# Exploring a minibinder against a bacterial GAF domain-containing protein

Target, a bacterial GAF domain-containing protein: MGAMRRAYETVLKRIEKRDDQRARMQTVVNLLWEDLHPTGVSWVGFYVHEGGEELVLGPCRDKPACSPIGLHGVCGRAFRERRPIVVEDVAALGDNYIACDPRDRSEVAVPLLRGDGSCWAVLDLDSHQVGSFSDEDAVNLEAVLRAAGLTA

Starting binder: MLSDEAKEDIELMVKKGYPAKHILEFMLQMDYIVDEDDYEEFKEYAKEIFDKYGKREEYDAYFLQ

Predicted starting complex, target first:
């Protein structure tokens, strides 16, 4: 769990299922931001697939944010591969990789899956610190998404 | 007036190869540019930085068109 401690259990306890999917996404963003921002998370947001070869920004905190984004970046990989992607250092993604926030150094992207396994959205977290995220974060983020009724 | 932080971000983006359009949008989202005086200061500083990294033609194509 790296040097930054994250209290996902606190987030899970405060998740409430609602009828409105957009409201549940906003709740997840707010809870994750409030609890994880002090640990070095610089951005939390959803990207939604509305058809075609792009993802469109959904609920997010804070700035900057880019929309739409293509399917070639980290979020696009999570969407296409339908599995979490943990990036220890975005510099390792190549010289042509352009992050929305130039200060980003690490990232985790978690796909939101329907019951048939298709992906409809991606939850993305960034940090200005190298190595801020691990597979443990991805597992916990999936649990938060399930508790909110946002992923299978 | 551009803060030291704003100037550092501009240089980072130019060095990393960010398009001029992205840099301007970032500056606006971060509230580094809130009026015409900020925008003119940004353009002057960005011009220096694009020139510093051998990218003056990209600056001219975006800001002088």
């Amino acid at each position: 769990m790296g040097a930054m401690r994250r209290a996902y259990e606190t987030v899970l306890k405060r998740i409430e299922k609602r009828d409105d999917q957009r409201a549940r996404m906003q709740t997840v963003v707010n809870l994750l931001w409030e609890d994880l921002h002090p640990t070095g998370v610089s951005w939390v947001g959803f990207y939604v697939h509305e058809g075609g070869e792009e993802l469109v920004l959904g609920p997010c905190r804070d700035k900057p944010a880019c929309s739409p984004i293509g399917l070639h970046g980290v979020c696009g990989r999570a969407f296409r591969e339908r599995r979490p992607i943990v990036v220890e250092d975005v510099a390792a993604l190549g010289d042509n990789y352009i992050a929305c926030d130039p200060r980003d150094r690490s990232e985790v992207a978690v796909p939101l899956l329907r019951g048939d396994g298709s992906c409809w959205a991606v939850l993305d977290l960034d940090s200005h610190q190298v190595g801020s995220f691990s597979d443990e974060d991805a597992v916990n983020l999936e649990a938060v998404l399930r508790a909110a009724g946002l992923t299978a | 007036m551009l803060s030291d932080e704003a100037k550092e971000d501009i240089e980072l983006m130019v060095k990393k190869g960010y398009p001029a359009k992205h840099i301007l949008e970032f500056m606006l989202q971060m509230d580094y540019i809130v009026d015409e005086d900020d925008y003119e200061e940004f353009k002057e500083y960005a011009k220096e930085i694009f020139d510093k990294y051998g990218k003056r033609e990209e600056y001219d194509a975006y800001f002088l068109q």

All structures and binding effects described here are computed estimates, which only experiments could confirm.

## 1. Asp9 and Tyr18

The binder's Asp9 grazes target Arg103, while its Tyr18 rests against target Ile98, Ala99 and Pro102 and hydrogen-bonds to the Ala99 backbone. What happens if we change aspartate 9 to arginine and tyrosine 18 to arginine?

The mutant is a far poorer predicted binder and cannot be placed reliably on the target. Losing the well-connected ring is a plausible cause, though neither replacement is tested alone.

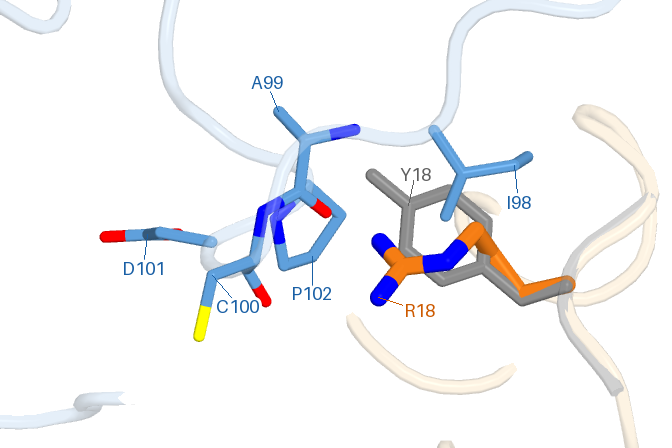
Tyrosine 18 to arginine, overlaid on the earlier pose, with the old side chain gray, the new one orange and target residues Ile98 to Pro102 blue. Throughout, dashed lines are the polar contacts of just the one model drawn; a bond that most other predictions lack is treated as absent in the text.

## 2. Tyr18

What about changing only tyrosine 18 to asparagine, putting a small amide where the ring meets target Ile98, Ala99 and Pro102?

This gives a much poorer predicted binder. Asn18 keeps the hydrogen bond to Ala99 but none of the packing. New contacts form elsewhere, yet binder Lys16 and His22 lose their hydrogen bonds to the target, suggesting that the ring helps seat its neighbours.

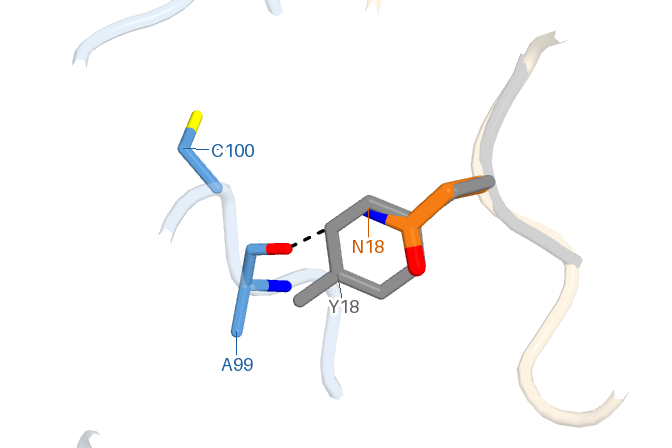
Tyrosine 18 to asparagine near target Ala99 and Cys100, with the old binder overlaid on the new pose.

## 3. His22 and Gln29

Binder His22 touches target Cys100 and hydrogen-bonds to its backbone; binder Gln29 touches target Pro64 and bonds to the Ala65 backbone. How do histidine 22 to tyrosine and glutamine 29 to asparagine fare?

Together they make a far poorer predicted binder. Both positions keep their contacts, and Tyr22 also reaches target Cys66, so the contacts do not explain the drop.

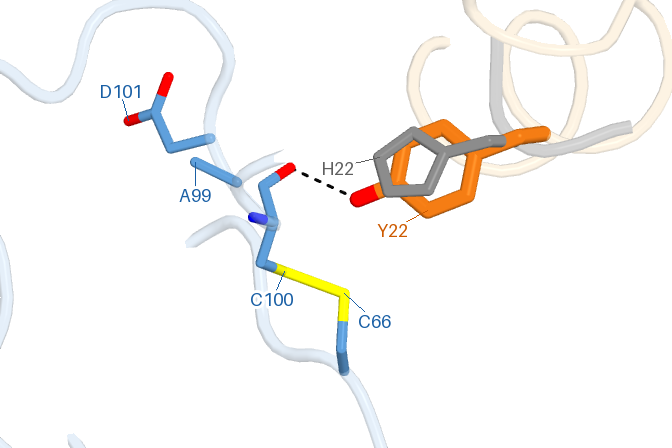
Histidine 22 to tyrosine beside target Cys66 and Cys100.

## 4. Lys16 and Gly17

Binder Lys16 hydrogen-bonds to the backbone of target Pro102, and the adjacent Gly17 brushes target Ile98. What follows from lysine 16 to isoleucine with glycine 17 to glutamine?

The result is a poorer predicted binder. Gln17 still only brushes Ile98, and Ile16 hardly reaches Pro102. A hydrocarbon side chain cannot donate lysine's hydrogen bond, which may contribute.

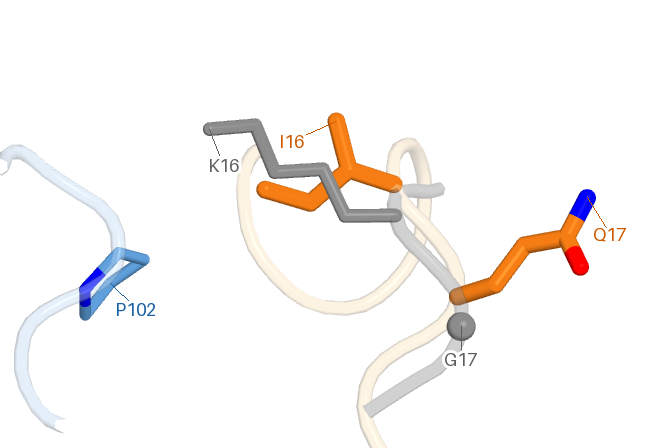
Lysine 16 to isoleucine and glycine 17 to glutamine, with target Pro102.

## 5. Gly17 and Glu58

In a binder loop, Gly17 skims target Ile98, while Glu58 in the binder's fourth helix has no lasting target contact. What would you expect from glycine 17 to asparagine and glutamate 58 to threonine?

This mutant is a better predicted binder, and both replacements are carried forward in the best design so far. The contacts are unchanged. Asparagine, like glycine, tolerates unusual turn geometry and may suit the loop, but either replacement could be responsible.

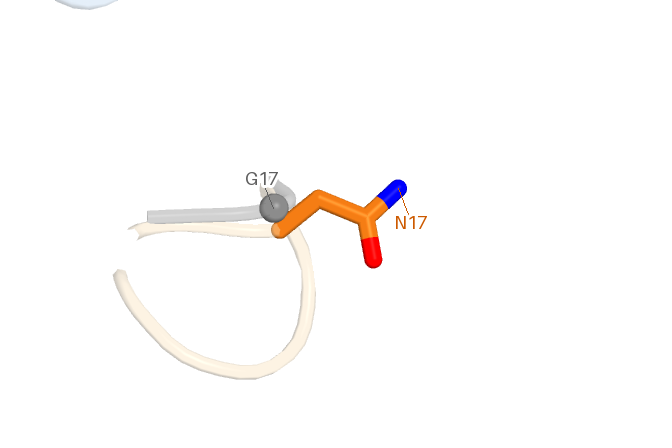
Glycine 17 to asparagine, with no target residue near enough to draw.

## 6. Met13

Met13, in the binder's first helix, lies against target Pro102. How does the design respond to methionine 13 to threonine?

It becomes a far poorer predicted binder, without a dependable bound arrangement. Threonine is polar and branches next to the backbone, so it may suit neither the helix nor the nonpolar proline ring.

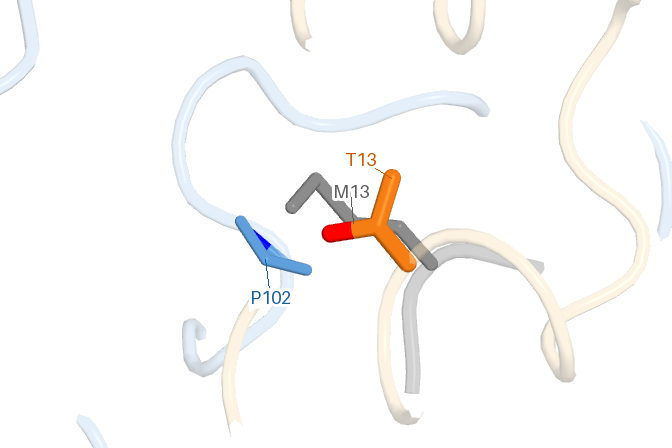
Methionine 13 to threonine, overlaid on the earlier pose beside target Pro102.

## 7. Asp9 and Phe26

Binder Asp9 just reaches target Arg103, and binder Phe26 packs against target Pro64 and Pro102. Where do aspartate 9 to proline and phenylalanine 26 to glutamine lead?

They lead to a much poorer predicted binder. Pro9 touches Pro64 and Arg103, while Gln26 keeps Pro64 and bonds to the backbone of target Ala65 but loses Pro102. Binder Glu8 even gains a salt bridge to Arg103. The missing aromatic ring, or proline's strain on the helix, may outweigh these additions.

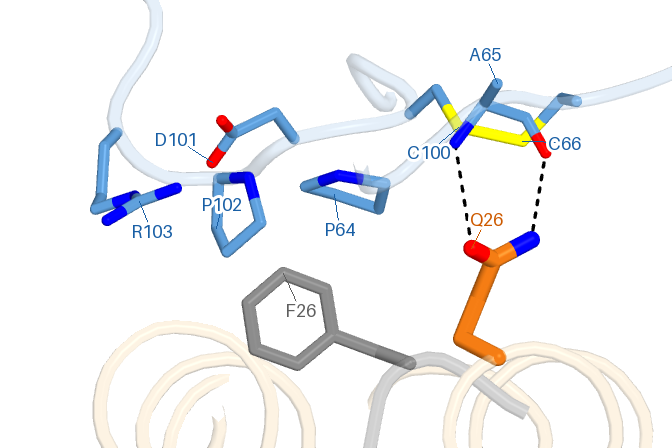
Phenylalanine 26 to glutamine among target Pro64, Ala65, Pro102 and Arg103.

## 8. Asn17 and Gln29

Binder Asn17 grazes target Ile98, and binder Gln29 meets target Pro64 and the Ala65 backbone. What do asparagine 17 to tyrosine and glutamine 29 to isoleucine do?

A far poorer predicted binder emerges, its position on the target uncertain. Isoleucine's side chain cannot hydrogen-bond and tyrosine may disturb the loop; either could matter.

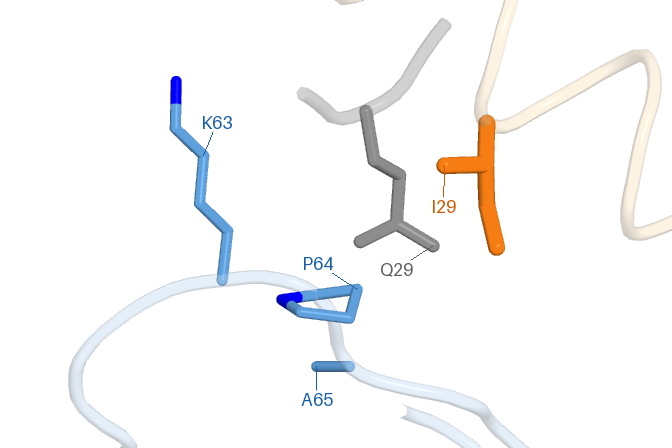
Glutamine 29 to isoleucine, overlaid on the earlier pose near target Lys63, Pro64 and Ala65.

## 9. Lys16 and Gln29

The binder's Lys16 and Gln29 hydrogen-bond to the target backbone at Pro102 and Ala65, respectively. What if we change lysine 16 to isoleucine and glutamine 29 to aspartate?

We get a far poorer predicted binder. Asp29 retains glutamine's contacts, whereas Ile16 loses its bond. The drop exceeds that of mutant 4, which also has Ile16, hinting that a short, charged residue at 29 adds a cost, though the mutants differ elsewhere too.

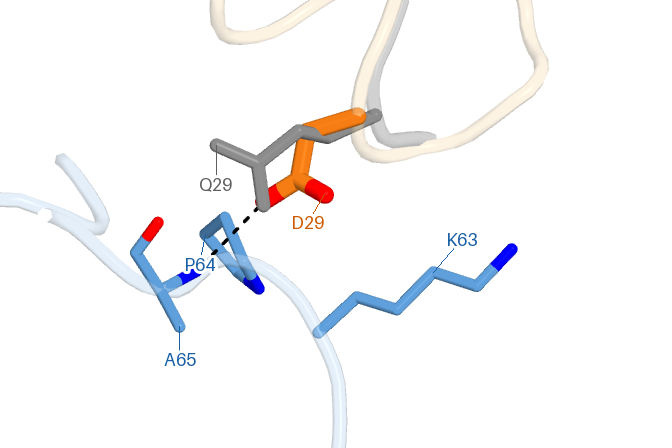
Glutamine 29 to aspartate with target Lys63, Pro64 and Ala65.

## 10. Leu12 and Lys16

Binder Leu12 leans on target Pro102 and Arg103, and binder Lys16 bonds to the Pro102 backbone. How does shortening both, leucine 12 to valine and lysine 16 to asparagine, turn out?

The pair yields a poorer predicted binder. Val12 only skims Pro102, and Asn16 has no persistent contact. Both probably lack the necessary reach.

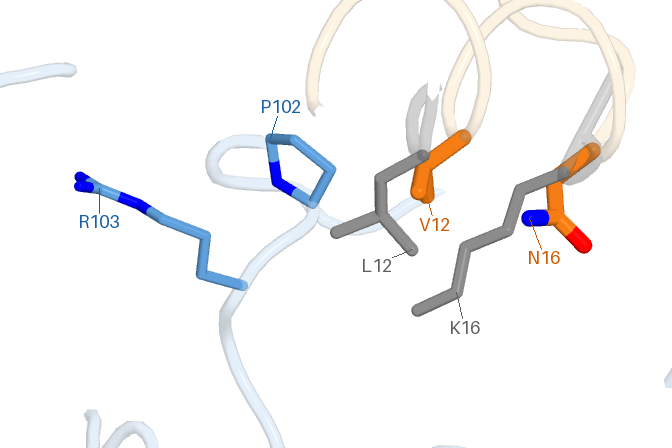
Leucine 12 to valine and lysine 16 to asparagine beside target Pro102 and Arg103.

## 11. Asn17 and Phe26

With binder Asn17 brushing target Ile98 and binder Phe26 against target Pro64 and Pro102, what comes of asparagine 17 to glutamine and phenylalanine 26 to tryptophan?

The mutant is a poorer predicted binder. Gln17 still brushes Ile98, and Trp26 adds target Cys100 and Asp101. Binder Asp9 gains a salt bridge to target Arg103, while binder Met30 leaves target Lys63. The larger ring may shift the fit, or the loop may prefer asparagine.

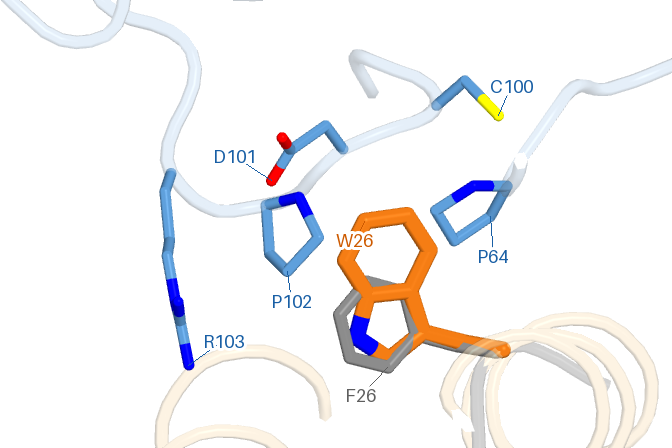
Phenylalanine 26 to tryptophan among target Pro64 and Cys100 to Arg103.

## 12. Asn17

Binder Asn17 makes only glancing contact with target Ile98. What does asparagine 17 to methionine do alone?

It produces a far poorer predicted binder that has no trustworthy placement. So slight a contact cannot explain this, which suggests that position 17 matters through the shape of the loop carrying Tyr18.

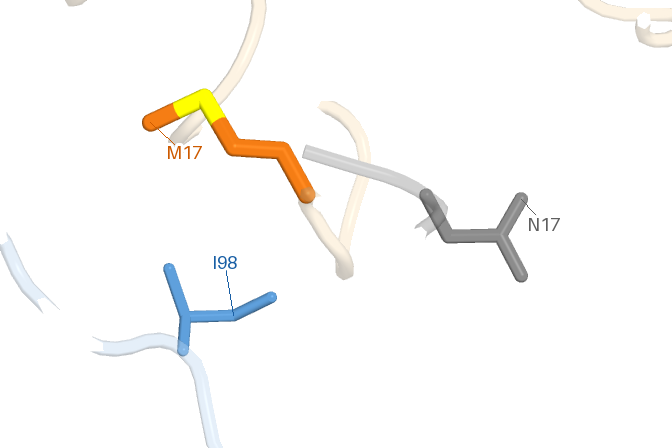
Asparagine 17 to methionine, overlaid on the earlier pose near target Ile98.

## 13. Tyr18 and Gln29

Binder Tyr18 covers target Ile98, Ala99 and Pro102, and binder Gln29 engages target Pro64 and Ala65. How about tyrosine 18 to tryptophan with glutamine 29 to glutamate?

This is a much poorer predicted binder. Glu29 keeps the old contacts and adds a backbone hydrogen bond to target Lys63. Trp18 sits on target Asp101 and Pro102 without the Ala99 bond, and binder Lys16 and His22 lose their hydrogen bonds. The resemblance to mutant 2 suggests, without proving, that position 18 is involved.

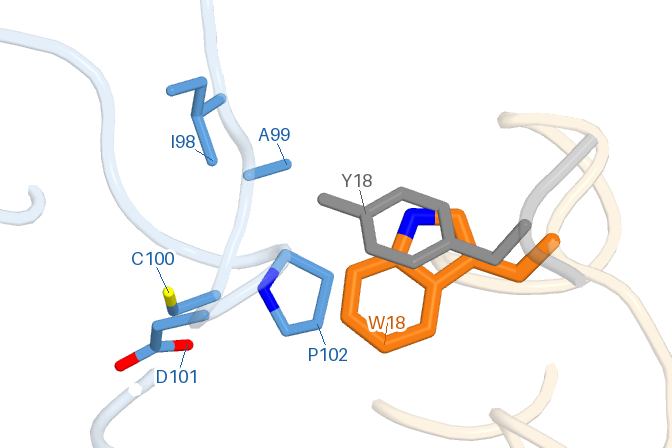
Tyrosine 18 to tryptophan along target residues Ile98 to Pro102.

## 14. Tyr18

Binder Tyr18 offers a ring to target Ile98 and Pro102 and a hydrogen bond to Ala99. What happens with tyrosine 18 to histidine, another polar ring?

The design is a far poorer predicted binder, and its docking is unresolved. Histidine is probably too short to combine tyrosine's packing with its hydrogen bond.

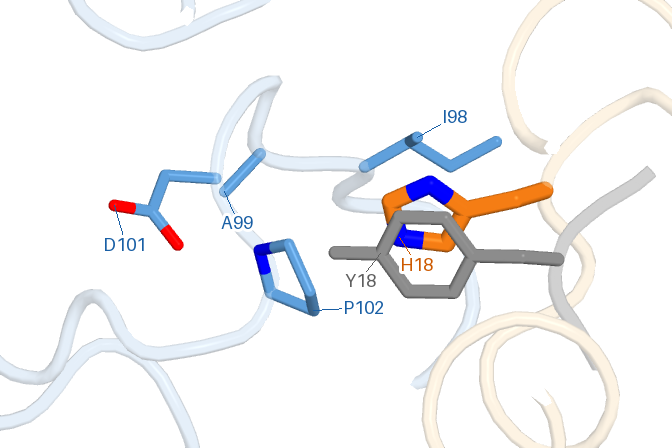
Tyrosine 18 to histidine with target Ile98, Ala99, Asp101 and Pro102.

## 15. Lys16

Binder Lys16 donates a hydrogen bond to the backbone of target Pro102. What does reversing its charge, lysine 16 to glutamate, bring?

It brings a poorer predicted binder. Glu16 merely grazes target Ile98, although binder Phe26 picks up target Asp101. The likely reason is that a carboxylate cannot donate a hydrogen bond to a backbone carbonyl.

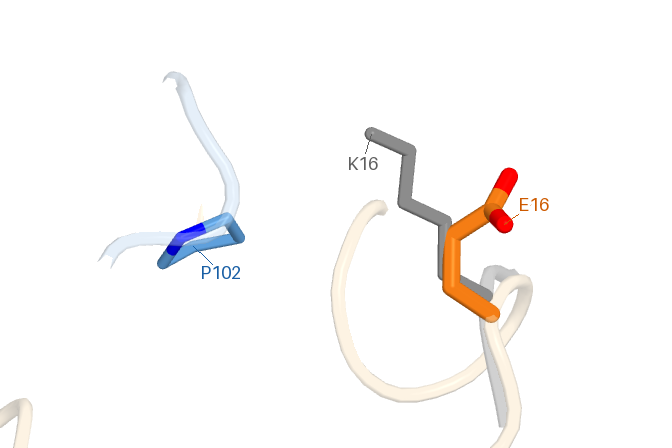
Lysine 16 to glutamate beside target Pro102.

## 16. Glu57

Glu57, in the binder's fourth helix, has no regular contact with the target. What is the effect of glutamate 57 to lysine?

The mutant is about as good a predicted binder as the best design so far, and the replacement is not kept. Lys57 finds no steady partner either, which probably explains why the charge matters little.

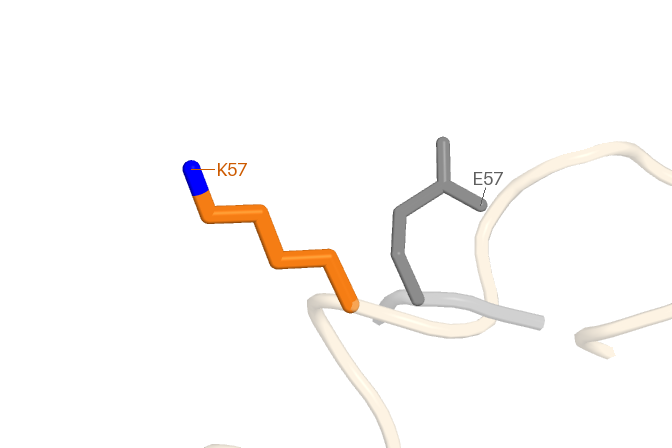
Glutamate 57 to lysine, with no target residue near enough to draw.

## 17. Met13

Binder Met13 rests on target Pro102. What would you predict for methionine 13 to alanine?

Alanine makes a better predicted binder and joins Asn17 and Thr58 in the best design so far. Ala13 still touches Pro102. Binder Asp9, Phe26 and Met30 now pack against target Arg103, with Met30 giving up target Pro64. A small side chain may let the surfaces settle together, and alanine, unlike threonine, is nonpolar and favors a helix.

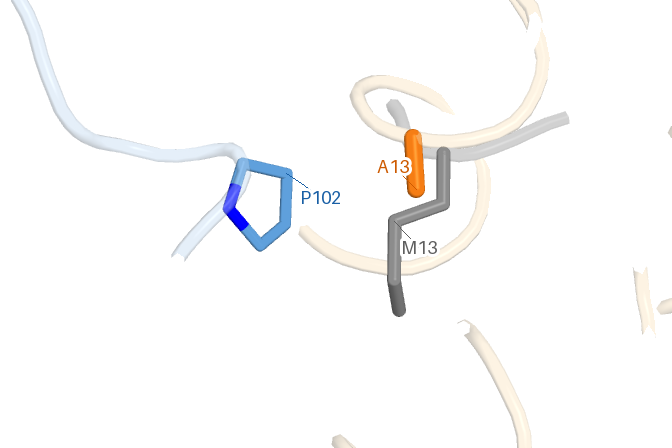
Methionine 13 to alanine beside target Pro102.

## 18. Leu28 and Phe42

Leu28 and Phe42, in the binder's second and third helices, have no sustained target contact. How do leucine 28 to lysine and phenylalanine 42 to methionine fare?

The outcome is a far poorer predicted binder. Neither new residue engages the target, but binder Phe26 loses target Arg103. The replacements may disturb the packing between helices that supports the binding face.

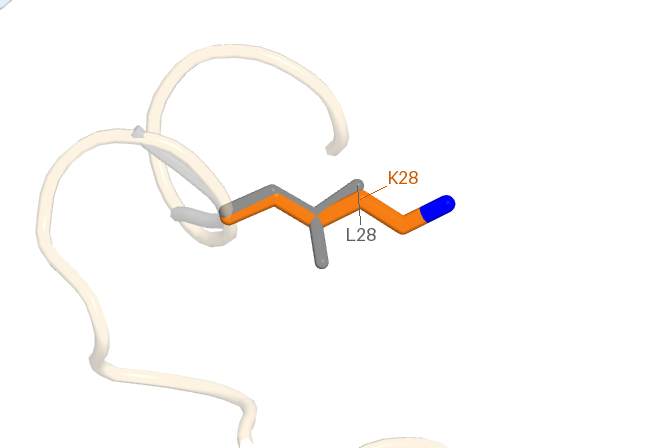
Leucine 28 to lysine, with no target residue near enough to draw.

## 19. Lys16

With Ala13 in place, binder Lys16 still bonds to the backbone of target Pro102. What does lysine 16 to glutamate do in this setting?

Here it gives a far poorer predicted binder. Glu16 has no steady contact, and binder His22 loses its bond to target Cys100. Binder Tyr18 gives up target Ile98 and the Ala99 bond, engaging target Asp101 instead. This wider rearrangement may explain why the replacement costs more than in mutant 15.

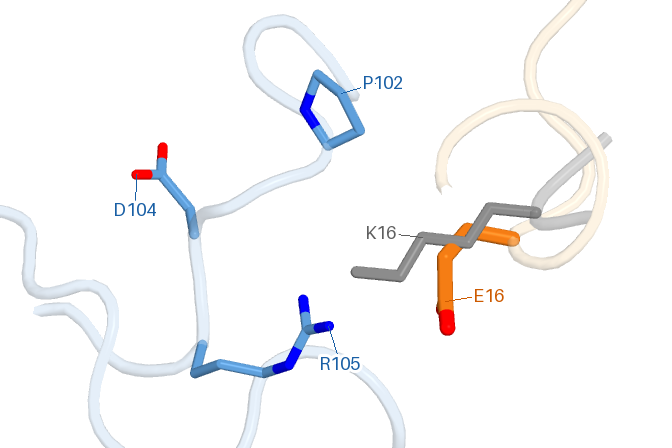
Lysine 16 to glutamate with target Pro102, Asp104 and Arg105.

## What this target wants from a binder

The best design overall is mutant 17: MLSDEAKEDIELAVKKNYPAKHILEFMLQMDYIVDEDDYEEFKEYAKEIFDKYGKRETYDAYFLQ

It carries methionine 13 to alanine, glycine 17 to asparagine and glutamate 58 to threonine. It is a far better predicted binder than the starting design, with a confidently modelled interface.

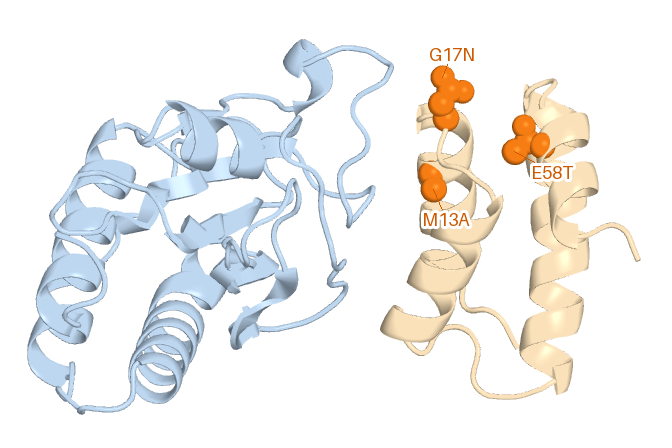
The final complex, with the target pale blue, the binder pale orange and side chains that differ from the start as orange spheres.

The predictions favor a binder that packs against two target loops and hydrogen-bonds to their backbones. Along the target stretch from Ile98 to Arg103, they favor binder Tyr18 for its ring and its bond to Ala99, and binder Lys16 as a long donor reaching Pro102. Position 13 does best with small, helix-friendly alanine.

The binder's aromatic Phe26 spans both loops. Its polar His22 and Gln29 bond to target Cys100 and Ala65, its Asp9, Leu12 and Met30 pack against target Arg103, and its acidic Asp31 pairs with target Lys63. These residues are present in the favored design, but none is varied alone, so their requirements are less certain.

The predictions discourage replacing binder Tyr18, removing the donor at 16, or putting threonine at 13. They also favor keeping the binder's likely supports, turn-friendly Asn17 and the hydrophobic pair Leu28 and Phe42, even though these have little or no contact with the target.